# Fitting a nanobody to ribosome-binding factor A

How does a binder grip a surface that mixes oily side chains with polar ones? It has to cover the first kind without leaving the second buried and short of hydrogen bonds. That is the problem posed by bacterial ribosome-binding factor A, where the site spans a β-sheet, nearby loops and part of a helix. Structures and changes in binding are all computer predictions here, and none was tested at the bench.

The target: MYTRSDRIRKALIKEISDIIQRHVKDPRISGIVSVTDVEVSADYKYAKTYVSVFGTEEQKEQTLEALQDSTPYIRSEIGKRVRLRYTPEIEFIRDDSLERGSRITELIDKISRGEL

The starting nanobody: QVQLQESGGGLVQPGGSLRLSCIASGRTSDILSMGWFRQVPGKERTFVSGIDFSGDKTYYVNSVKGRFTISRDRAKNTVYLQMNSLKPEDTAVYYCAAAVEGSPGHYWGQGTQVTVSS

Modelled complex:
Amino acid sequence: MYTRSDRIRKALIKEISDIIQRHVKDPRISGIVSVTDVEVSADYKYAKTYVSVFGTEEQKEQTLEALQDSTPYIRSEIGKRVRLRYTPEIEFIRDDSLERGSRITELIDKISRGEL
Amino acid sequence: QVQLQESGGGLVQPGGSLRLSCIASGRTSDILSMGWFRQVPGKERTFVSGIDFSGDKTYYVNSVKGRFTISRDRAKNTVYLQMNSLKPEDTAVYYCAAAVEGSPGHYWGQGTQVTVSS
Repeated sequence: MYTRSDRIRKALIKEISDIIQRHVKDPRISGIVSVTDVEVSADYKYAKTYVSVFGTEEQKEQTLEALQDSTPYIRSEIGKRVRLRYTPEIEFIRDDSLERGSRITELIDKISRGEL
Repeated sequence: QVQLQESGGGLVQPGGSLRLSCIASGRTSDILSMGWFRQVPGKERTFVSGIDFSGDKTYYVNSVKGRFTISRDRAKNTVYLQMNSLKPEDTAVYYCAAAVEGSPGHYWGQGTQVTVSS
């Protein structure tokens, strides 16, 4: 059973992936970019978008910078594709970063408390 | 959990061919992309080729374009790397990698040795 939040998360994963693959034309984006998760704030105004990049560390860094520079464009495209009262602000985060590791720790803590 | 197992490495002469295979098992429905990396002792793993499962789009580093072809068999959960016109500089351990929804970083296989020598 999927909540409204889960449906929005899945929709954002799908649409952001398509926008990156088909419409973002920045030459700094190299290799394969996979959107591994989207974490949407409770008020739906903010979305952390976790990405995996196949490439060298330099390619990964350049790709992340290009994606972050493209957030106004990506947000505009989301607004055309996903029916939300407010299109969230987008932040791209490498899924192998320390910040991603902290999110995993939080999920483990929730499981331990029976909240998931 | 995803497990990856490579096969198909070996010793070949320059100009020869090899086909690498990577079989994925476990929660394979969550795999987003798979790729091949290679590593020479004392250096970092470097990207060679990858395939995006969303539309089977393929990617290659410039040094292997036209010589290597990546493909997959959805029914067998297997990704292949056909390596033609092999050169001594292609000598390395080749690793299969996967990006999986909900999991940080990449899953890795154990590697398969490719040696190109006369």

Residues are numbered sequentially along each chain, not by an antibody scheme. Target residues are always labelled as such; all others belong to the nanobody, whose binding loops are CDR1, CDR2 and CDR3. Each mutant is built from and compared with the parent, the best design so far.

## The face of the sheet

What happens when Ser33→Asp, Lys57→Asn and Ala99→Tyr are made together? Ser33 in CDR1 hydrogen-bonds to target Ser34, Lys57 in CDR2 grazes target Gln21, and Ala99 in CDR3 rests on target Phe54. The combination is expected to hurt badly, and no reliable complex emerges. A buried charge at 33 or a crowded ring at 99 could be responsible.

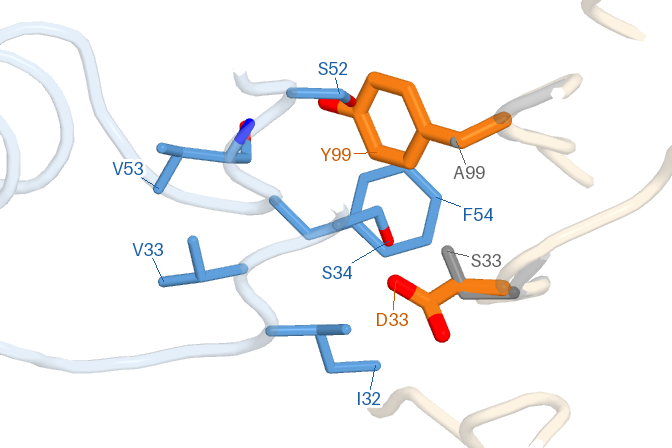
Ala99→Tyr and Ser33→Asp overlaid on the parent's pose near target Ser34, Ser52 and Phe54, with old side chains gray, new ones orange and target residues blue. These views use one predicted model apiece and draw its polar contacts as dashes; the text counts only contacts that most of the models share.

Does Pro104→Leu matter, at a CDR3 position that only brushes target Asp95 and Arg100? It is expected to make little difference, so the parent stays. Leucine packs against target Tyr50, Asp95 and Leu98, and Asp52 gains a hydrogen bond to target Gln21. Perhaps losing proline's rigidity offsets the extra contact.

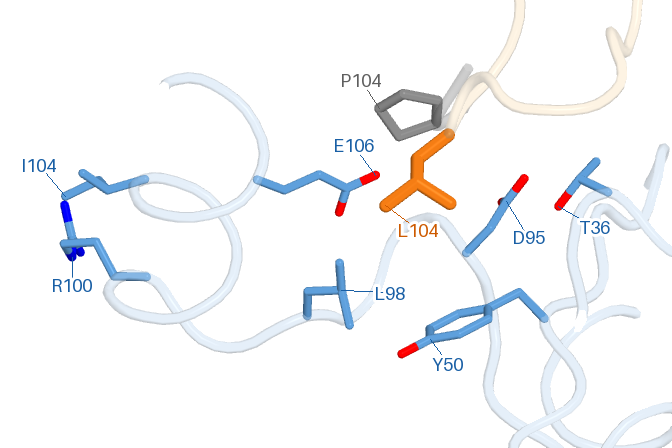
Pro104→Leu beside target Tyr50, Asp95, Leu98 and Arg100.

How about Ile51→Leu with Ala99→Leu? Ile51 in CDR2 hardly reaches target Ile32, while Ala99 lies against target Phe54. This pair is expected to hurt severely and cannot be placed with confidence. Both mutants with a large residue at 99 have fared poorly, which suggests limited room, though neither isolates it.

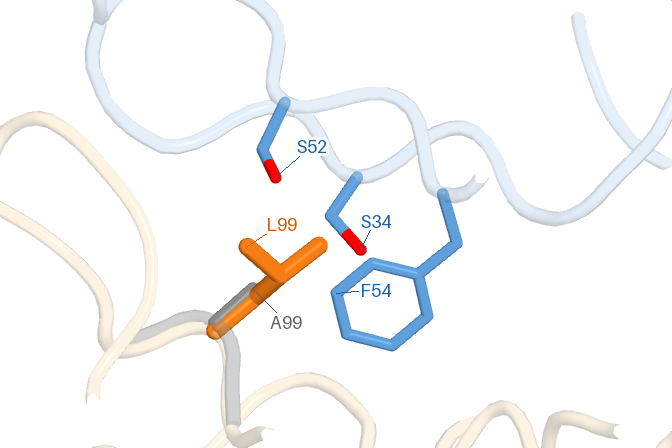
Ala99→Leu overlaid on the parent's pose, near target Ser34, Ser52 and Phe54.

What does Met34→Val do, given that this CDR1 methionine only skims target Ile32 and Phe54? It is expected to help, and the mutant becomes the parent. Valine still has just a glancing contact with target Phe54, so the contacts do not explain the gain. Its preference for β-strands may steady the neighbouring residues.

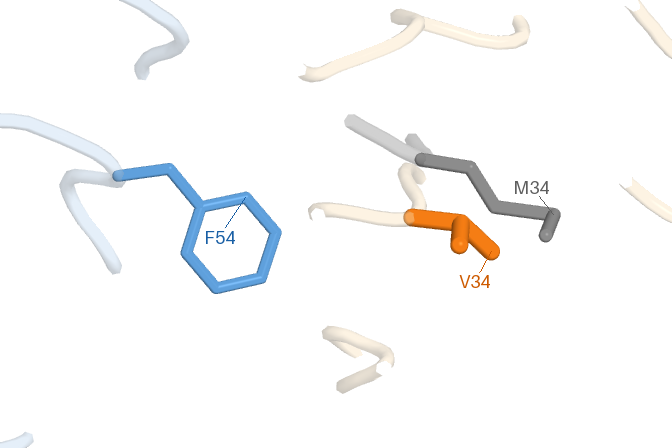
Met34→Val next to target Phe54.

## CDR3 and the sheet's margins

Can CDR3 take Gly102→Tyr and Gly105→Asp? Gly102 forms a backbone-to-backbone hydrogen bond with target Thr36, and the backbone of Gly105 bonds to target Asp95. Predicted binding suffers greatly, with no dependable pose. Glycine allows close approaches that tyrosine may block, and the new aspartate may be repelled by the target's.

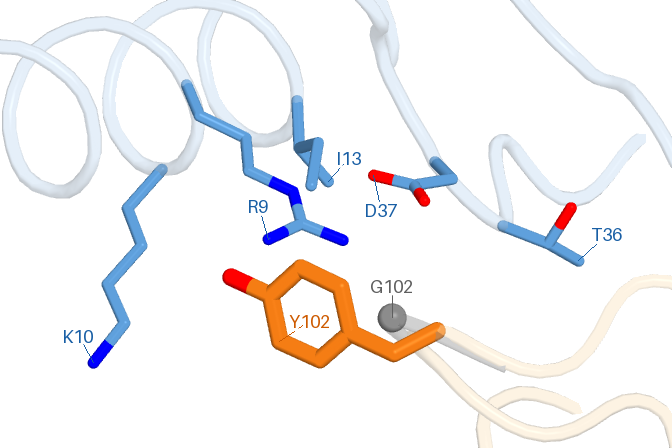
Gly102→Tyr among target Lys10, Ile13, Thr36 and Asp37.

What if Gly105→Asp is paired instead with Gly50→Leu? Gly105 bonds to target Asp95 as before, and Gly50 in CDR2 sits just within reach of target Ile32. This too is expected to hurt badly, leaving the pose uncertain. Charge repulsion is again plausible, but leucine may also be too large for its space.

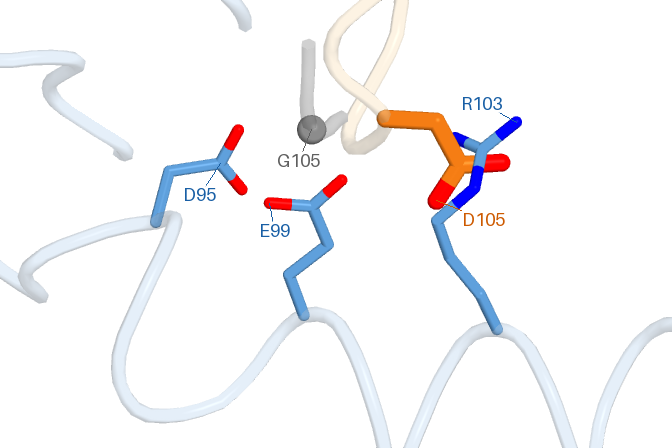
Gly105→Asp overlaid on the parent's pose, near target Asp95, Glu99 and Arg103.

## Between the sheet, the loops and the helix

Where do Ser54→Ile, Tyr59→Thr and Ala99→Thr lead? In CDR2, Ser54 grazes target Gln21 and Tyr59 lies on target Gly31 and Ile32. Ala99 in this parent only skims target Ser34, Thr36, Ser52 and Phe54. The trio is expected to help, and all three substitutions are carried forward.

The nanobody shifts its seat. Ile54 packs against target Gln21 and makes a backbone hydrogen bond to target Arg22. Thr59 keeps tyrosine's packing partners and adds hydrogen bonds to target Gln59 and the backbone of target Ser30, while Thr99 settles against target Ser34 and Phe54. Elsewhere, Phe47 meets target Thr56, Asp52 meets target Gln21, and Lys57 bonds to the backbone of target Ile29. Compact, branched side chains seem to suit this surface, although the credit cannot be divided.

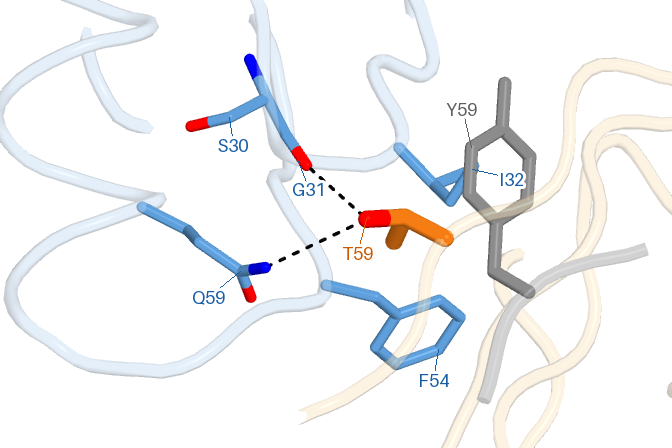
Tyr59→Thr with target Ser30, Gly31, Ile32 and Gln59.

How do Leu32→Ile, Asp52→Gln and Thr59→Ile compare? Leu32 in CDR1 covers target Ser34 and Thr36, Asp52 in CDR2 leans on target Gln21, and Thr59 has the two hydrogen bonds just described. The set is expected to hurt. In a shifted pose, Ile32 loses target Thr36, and Ile59 still packs but has no hydroxyl for bonding. Tyr60 also loses its backbone bond to target Gln59. These losses probably outweigh Gln52's new contact with target Ile32 and Thr99's new bond to target Ser34.

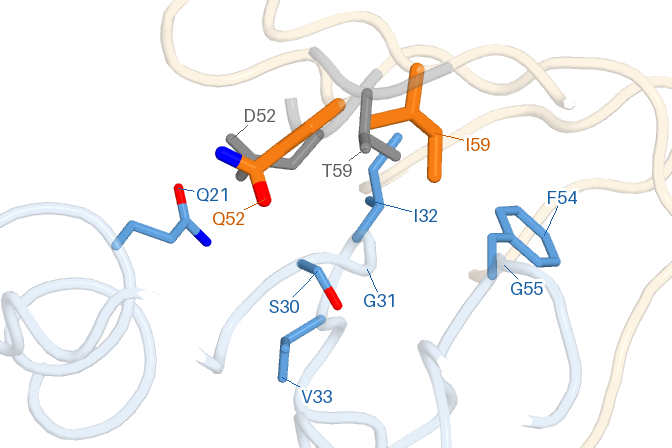
Thr59→Ile and Asp52→Gln near target Gln21, Ser30, Gly31 and Ile32.

Are Val34→Leu, Glu101→Asp and Gly102→Ala as mild as they look? Val34 brushes target Phe54, Glu101 in CDR3 reaches target Ile13 on the helix, and Gly102 pairs with the backbone of target Thr36. Together they are expected to hurt a great deal. Leu34 remains marginal, the shorter Asp101 scarcely reaches target Ile13, and Ala102 loses the backbone bond. Leu32 also slips off target Thr36, suggesting that the grip on this strand has loosened.

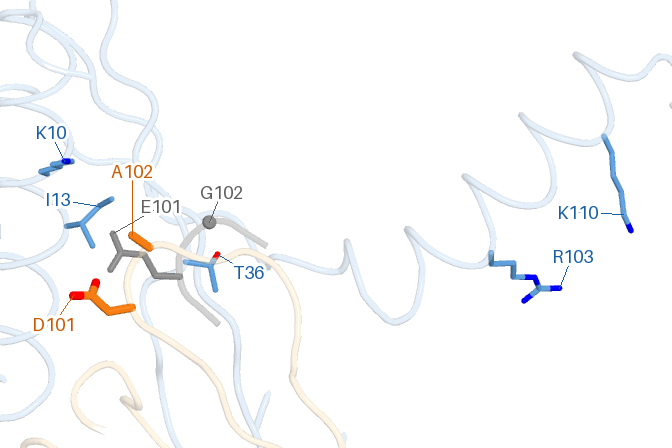
Glu101→Asp and Gly102→Ala near target Lys10, Ile13 and Thr36.

What comes of Asp52→Leu, Lys57→Leu and Thr99→Lys? Asp52 touches target Gln21, Lys57 lies on target Ile32 and bonds to the backbone of target Ile29, and Thr99 packs against target Ser34 and Phe54. Predicted binding falls sharply. The pose moves: Leu52 adds target Ile32, Leu57 gives up the hydrogen bond, and Lys99 gains one to target Ser52, while Thr59 leaves target Gly31. A long, charged side chain at 99 may cost more than its new bond repays.

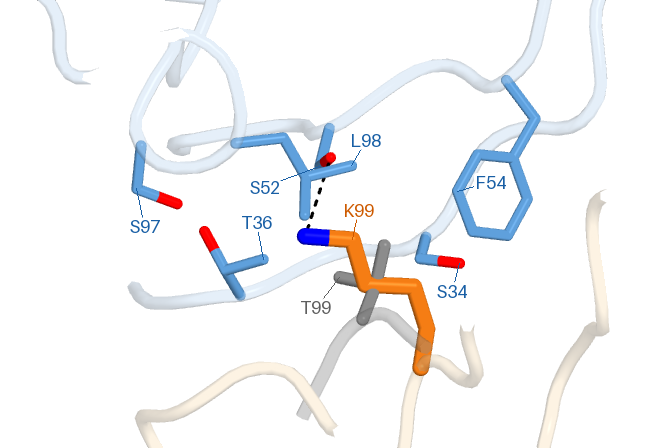
Thr99→Lys with target Ser34, Ser52 and Phe54.

Is there room for Ser33→Asp, Glu101→Asp and Gly102→Asn? Ser33 bonds to target Ser34 and touches target Phe54, Glu101 meets target Ile13, and Gly102 holds the backbone of target Thr36. They are expected to hurt heavily, and no trustworthy pose remains. All three positions have been changed in earlier poor mutants, so the blame stays unassigned.

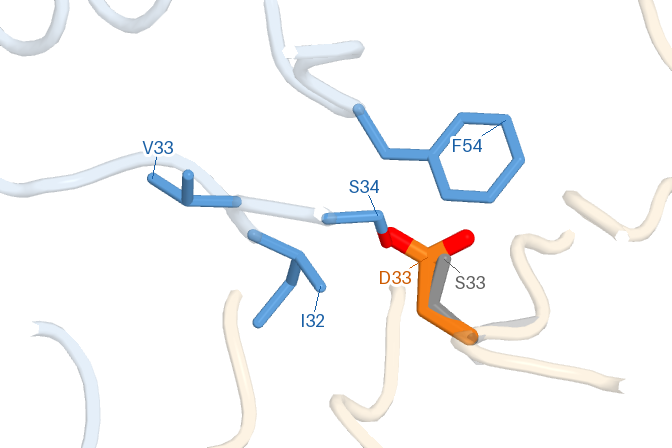
Ser33→Asp overlaid on the parent's pose, near target Ile32, Ser34 and Phe54.

What does Asp52→Gln do alone, replacing the aspartate that rests on target Gln21? The prediction is essentially unchanged, and the parent is kept. Glutamine trades that contact for packing on target Ile32 and a hydrogen bond to the backbone of target Val33, apparently an even exchange. This points to Leu32→Ile or Thr59→Ile as the likelier trouble in the earlier triple mutant.

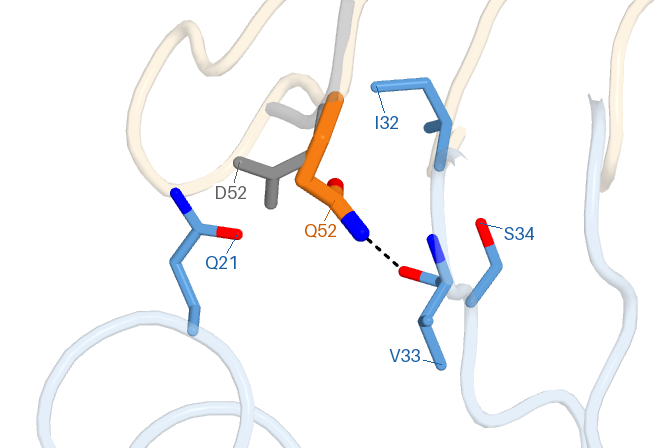
Asp52→Gln among target Gln21, Ile32 and Val33.

And Gly50→Arg with Thr59→Ser? Gly50 lies just off target Ile32, while Thr59 packs on target Gly31 and Ile32 and bonds to target Ser30 and Gln59. The expected harm is large, with no credible complex. Serine retains a hydroxyl, so arginine's bulk and charge are the more natural suspects, though threonine's methyl group may count too.

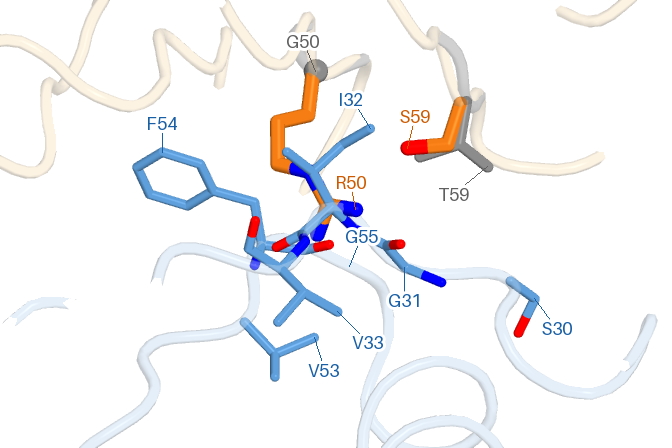
Thr59→Ser and Gly50→Arg overlaid on the parent's pose, near target Ser30, Gly31, Ile32 and Phe54.

How does the interface respond to Gly35→Asp, Ile54→Tyr and Ala97→Ile? Gly35 in CDR1 grazes target Phe54, Ala97 in CDR3 packs against it, and Ile54 engages target Gln21 and Arg22. These substitutions are expected to hurt severely, and the pose becomes unreliable. Adding both charge and bulk beside the target's aromatic ring may spoil its pocket.

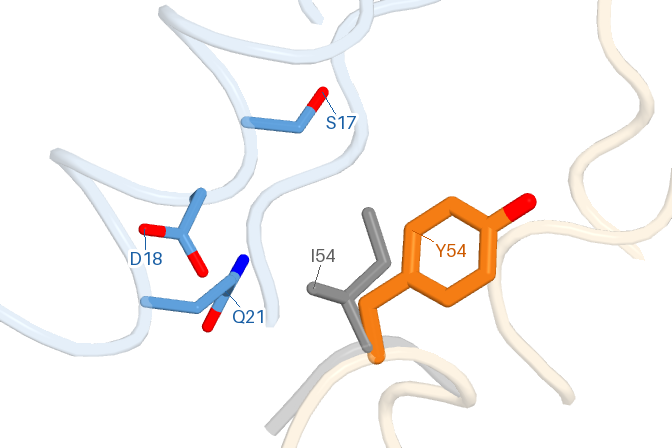
Ile54→Tyr overlaid on the parent's pose, beside target Ser17, Asp18 and Gln21.

What follows from Gly50→Ile, Gly55→Tyr and His106→Met? The two CDR2 glycines lightly touch target Ile32 and Arg22 respectively, and His106 in CDR3 lies against target Phe54. A steep drop in binding is predicted, without a convincing pose. Leucine, arginine and isoleucine at 50 have each accompanied this result, consistent with a cramped position, though none was tried alone.

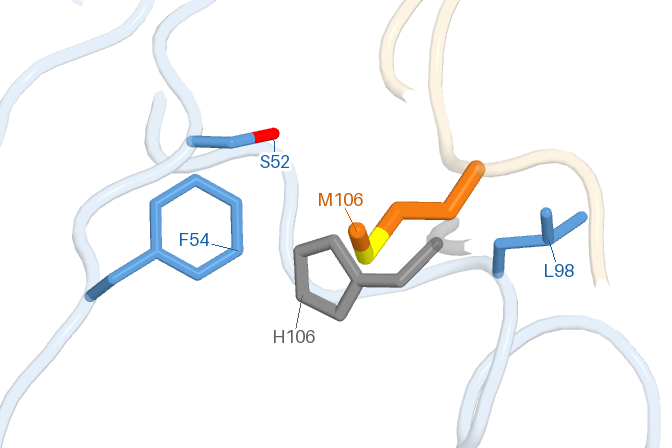
His106→Met near target Ser52, Phe54 and Leu98.

Do Leu32→Ile and Asp52→Glu, which both preserve chemical character, alter anything? Leu32 spans target Ser34 and Thr36, and Asp52 touches target Gln21. The pair is expected to hurt substantially. Glu52 adds contact with target Ile32, but the nanobody's Ile32 again misses target Thr36. Phe47 leaves target Thr56, and Lys57 loses its bond to target Ile29. Leucine's reach may matter, as may bringing a charge against an oily side chain.

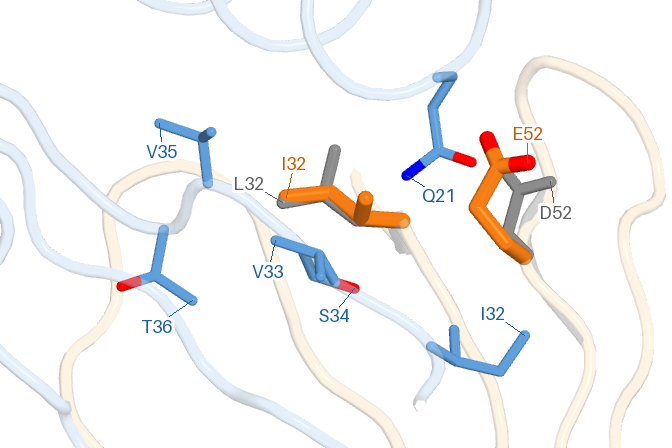
Leu32→Ile and Asp52→Glu near target Gln21, Ile32, Ser34 and Thr36, with the parent overlaid on the new pose.

What about Lys57→Asn with Gly105→Ser? Lys57 packs on target Ile32 and bonds to the backbone of target Ile29, while Gly105 now only skims target Asp95. This mutant is expected to help and becomes the parent. Asn57 bonds to the backbone of target Gln21, and the backbones of Ile54 and Gly55 also gain bonds to that residue. Ile54 now packs on target Arg22 too, although Phe47 leaves target Thr56. Since Ser105 merely brushes target Ser97, a closer fit of CDR2 to the helix is the likelier explanation. Lys57→Asn also appeared in the very first mutant, so a poor combination need not condemn each of its members.

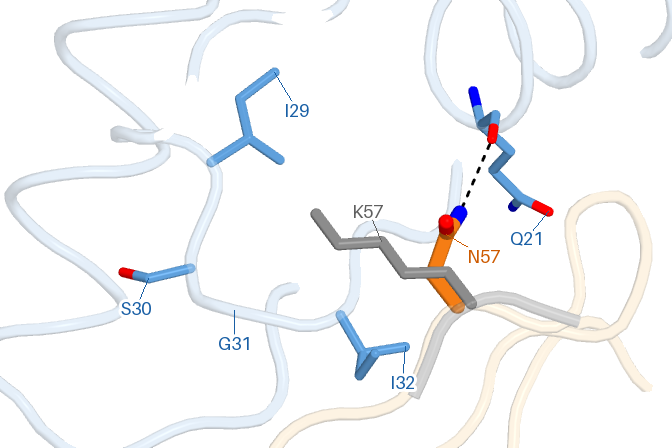
Lys57→Asn with target Gln21, Ile29 and Ile32.

How do Ser33→Asn, Thr58→Ser and Thr59→Ile fare? Ser33 bonds to target Ser34 beside target Phe54, Thr58 in CDR2 grazes target Ile32, and Thr59 bonds to target Ser30 and Gln59. They are expected to hurt badly, giving no reliable pose, and the parent stands. Removing the small hydroxyl-bearing side chains at 33 and 59 probably disturbs two polar anchors at once.

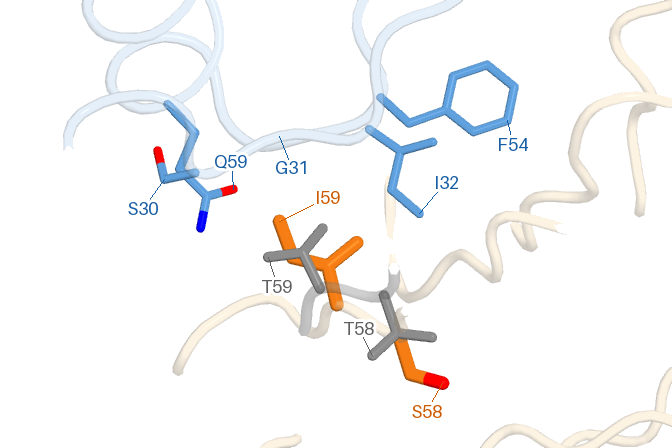
Thr59→Ile and Thr58→Ser near target Ser30, Gly31, Ile32 and Gln59.

## What the target asks of a binder

The best design carries Met34→Val, Ser54→Ile, Lys57→Asn, Tyr59→Thr, Ala99→Thr and Gly105→Ser. Its interface is modelled with confidence, and it is predicted to bind far better than the starting nanobody.

Its sequence: QVQLQESGGGLVQPGGSLRLSCIASGRTSDILSVGWFRQVPGKERTFVSGIDFIGDNTTYVNSVKGRFTISRDRAKNTVYLQMNSLKPEDTAVYYCAATVEGSPSHYWGQGTQVTVSS

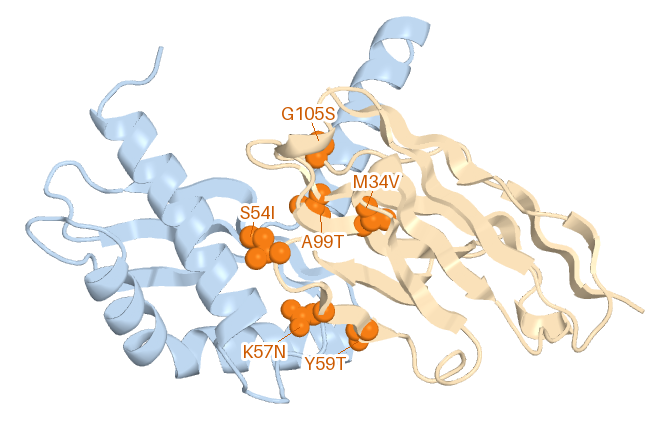
The final complex, with the target pale blue, the nanobody pale orange and side chains that differ from the start as orange spheres.

The predictions favor a snug pocket around target Phe54, lined by Phe37, Phe47 and His106 along with the small Ser33, Ala97 and Thr99. Along the sheet, they favor Ser33's hydroxyl at target Ser34, Leu32's reach to target Thr36, and a glycine at 102 for backbone pairing. Valine at 34 is the only gain traced to a single substitution.

On the helix, they favor Glu101's length at target Ile13, and Ile54, Gly55 and Asn57 supplying packing and hydrogen bonds around target Gln21 and Arg22. Threonine at 59 combines packing on target Gly31 and Ile32 with bonds to target Ser30 and Gln59. Glutamine at 52 and leucine at 104 are tolerated without benefit.

The predictions disfavor large side chains at 50 and 99, replacements for Ser33 or Gly102, isoleucine at 32 or 59, and aspartate at 105 near target Asp95. Each of these cautions comes from substitutions made in combination, so they describe a pattern and leave the individual causes unproven.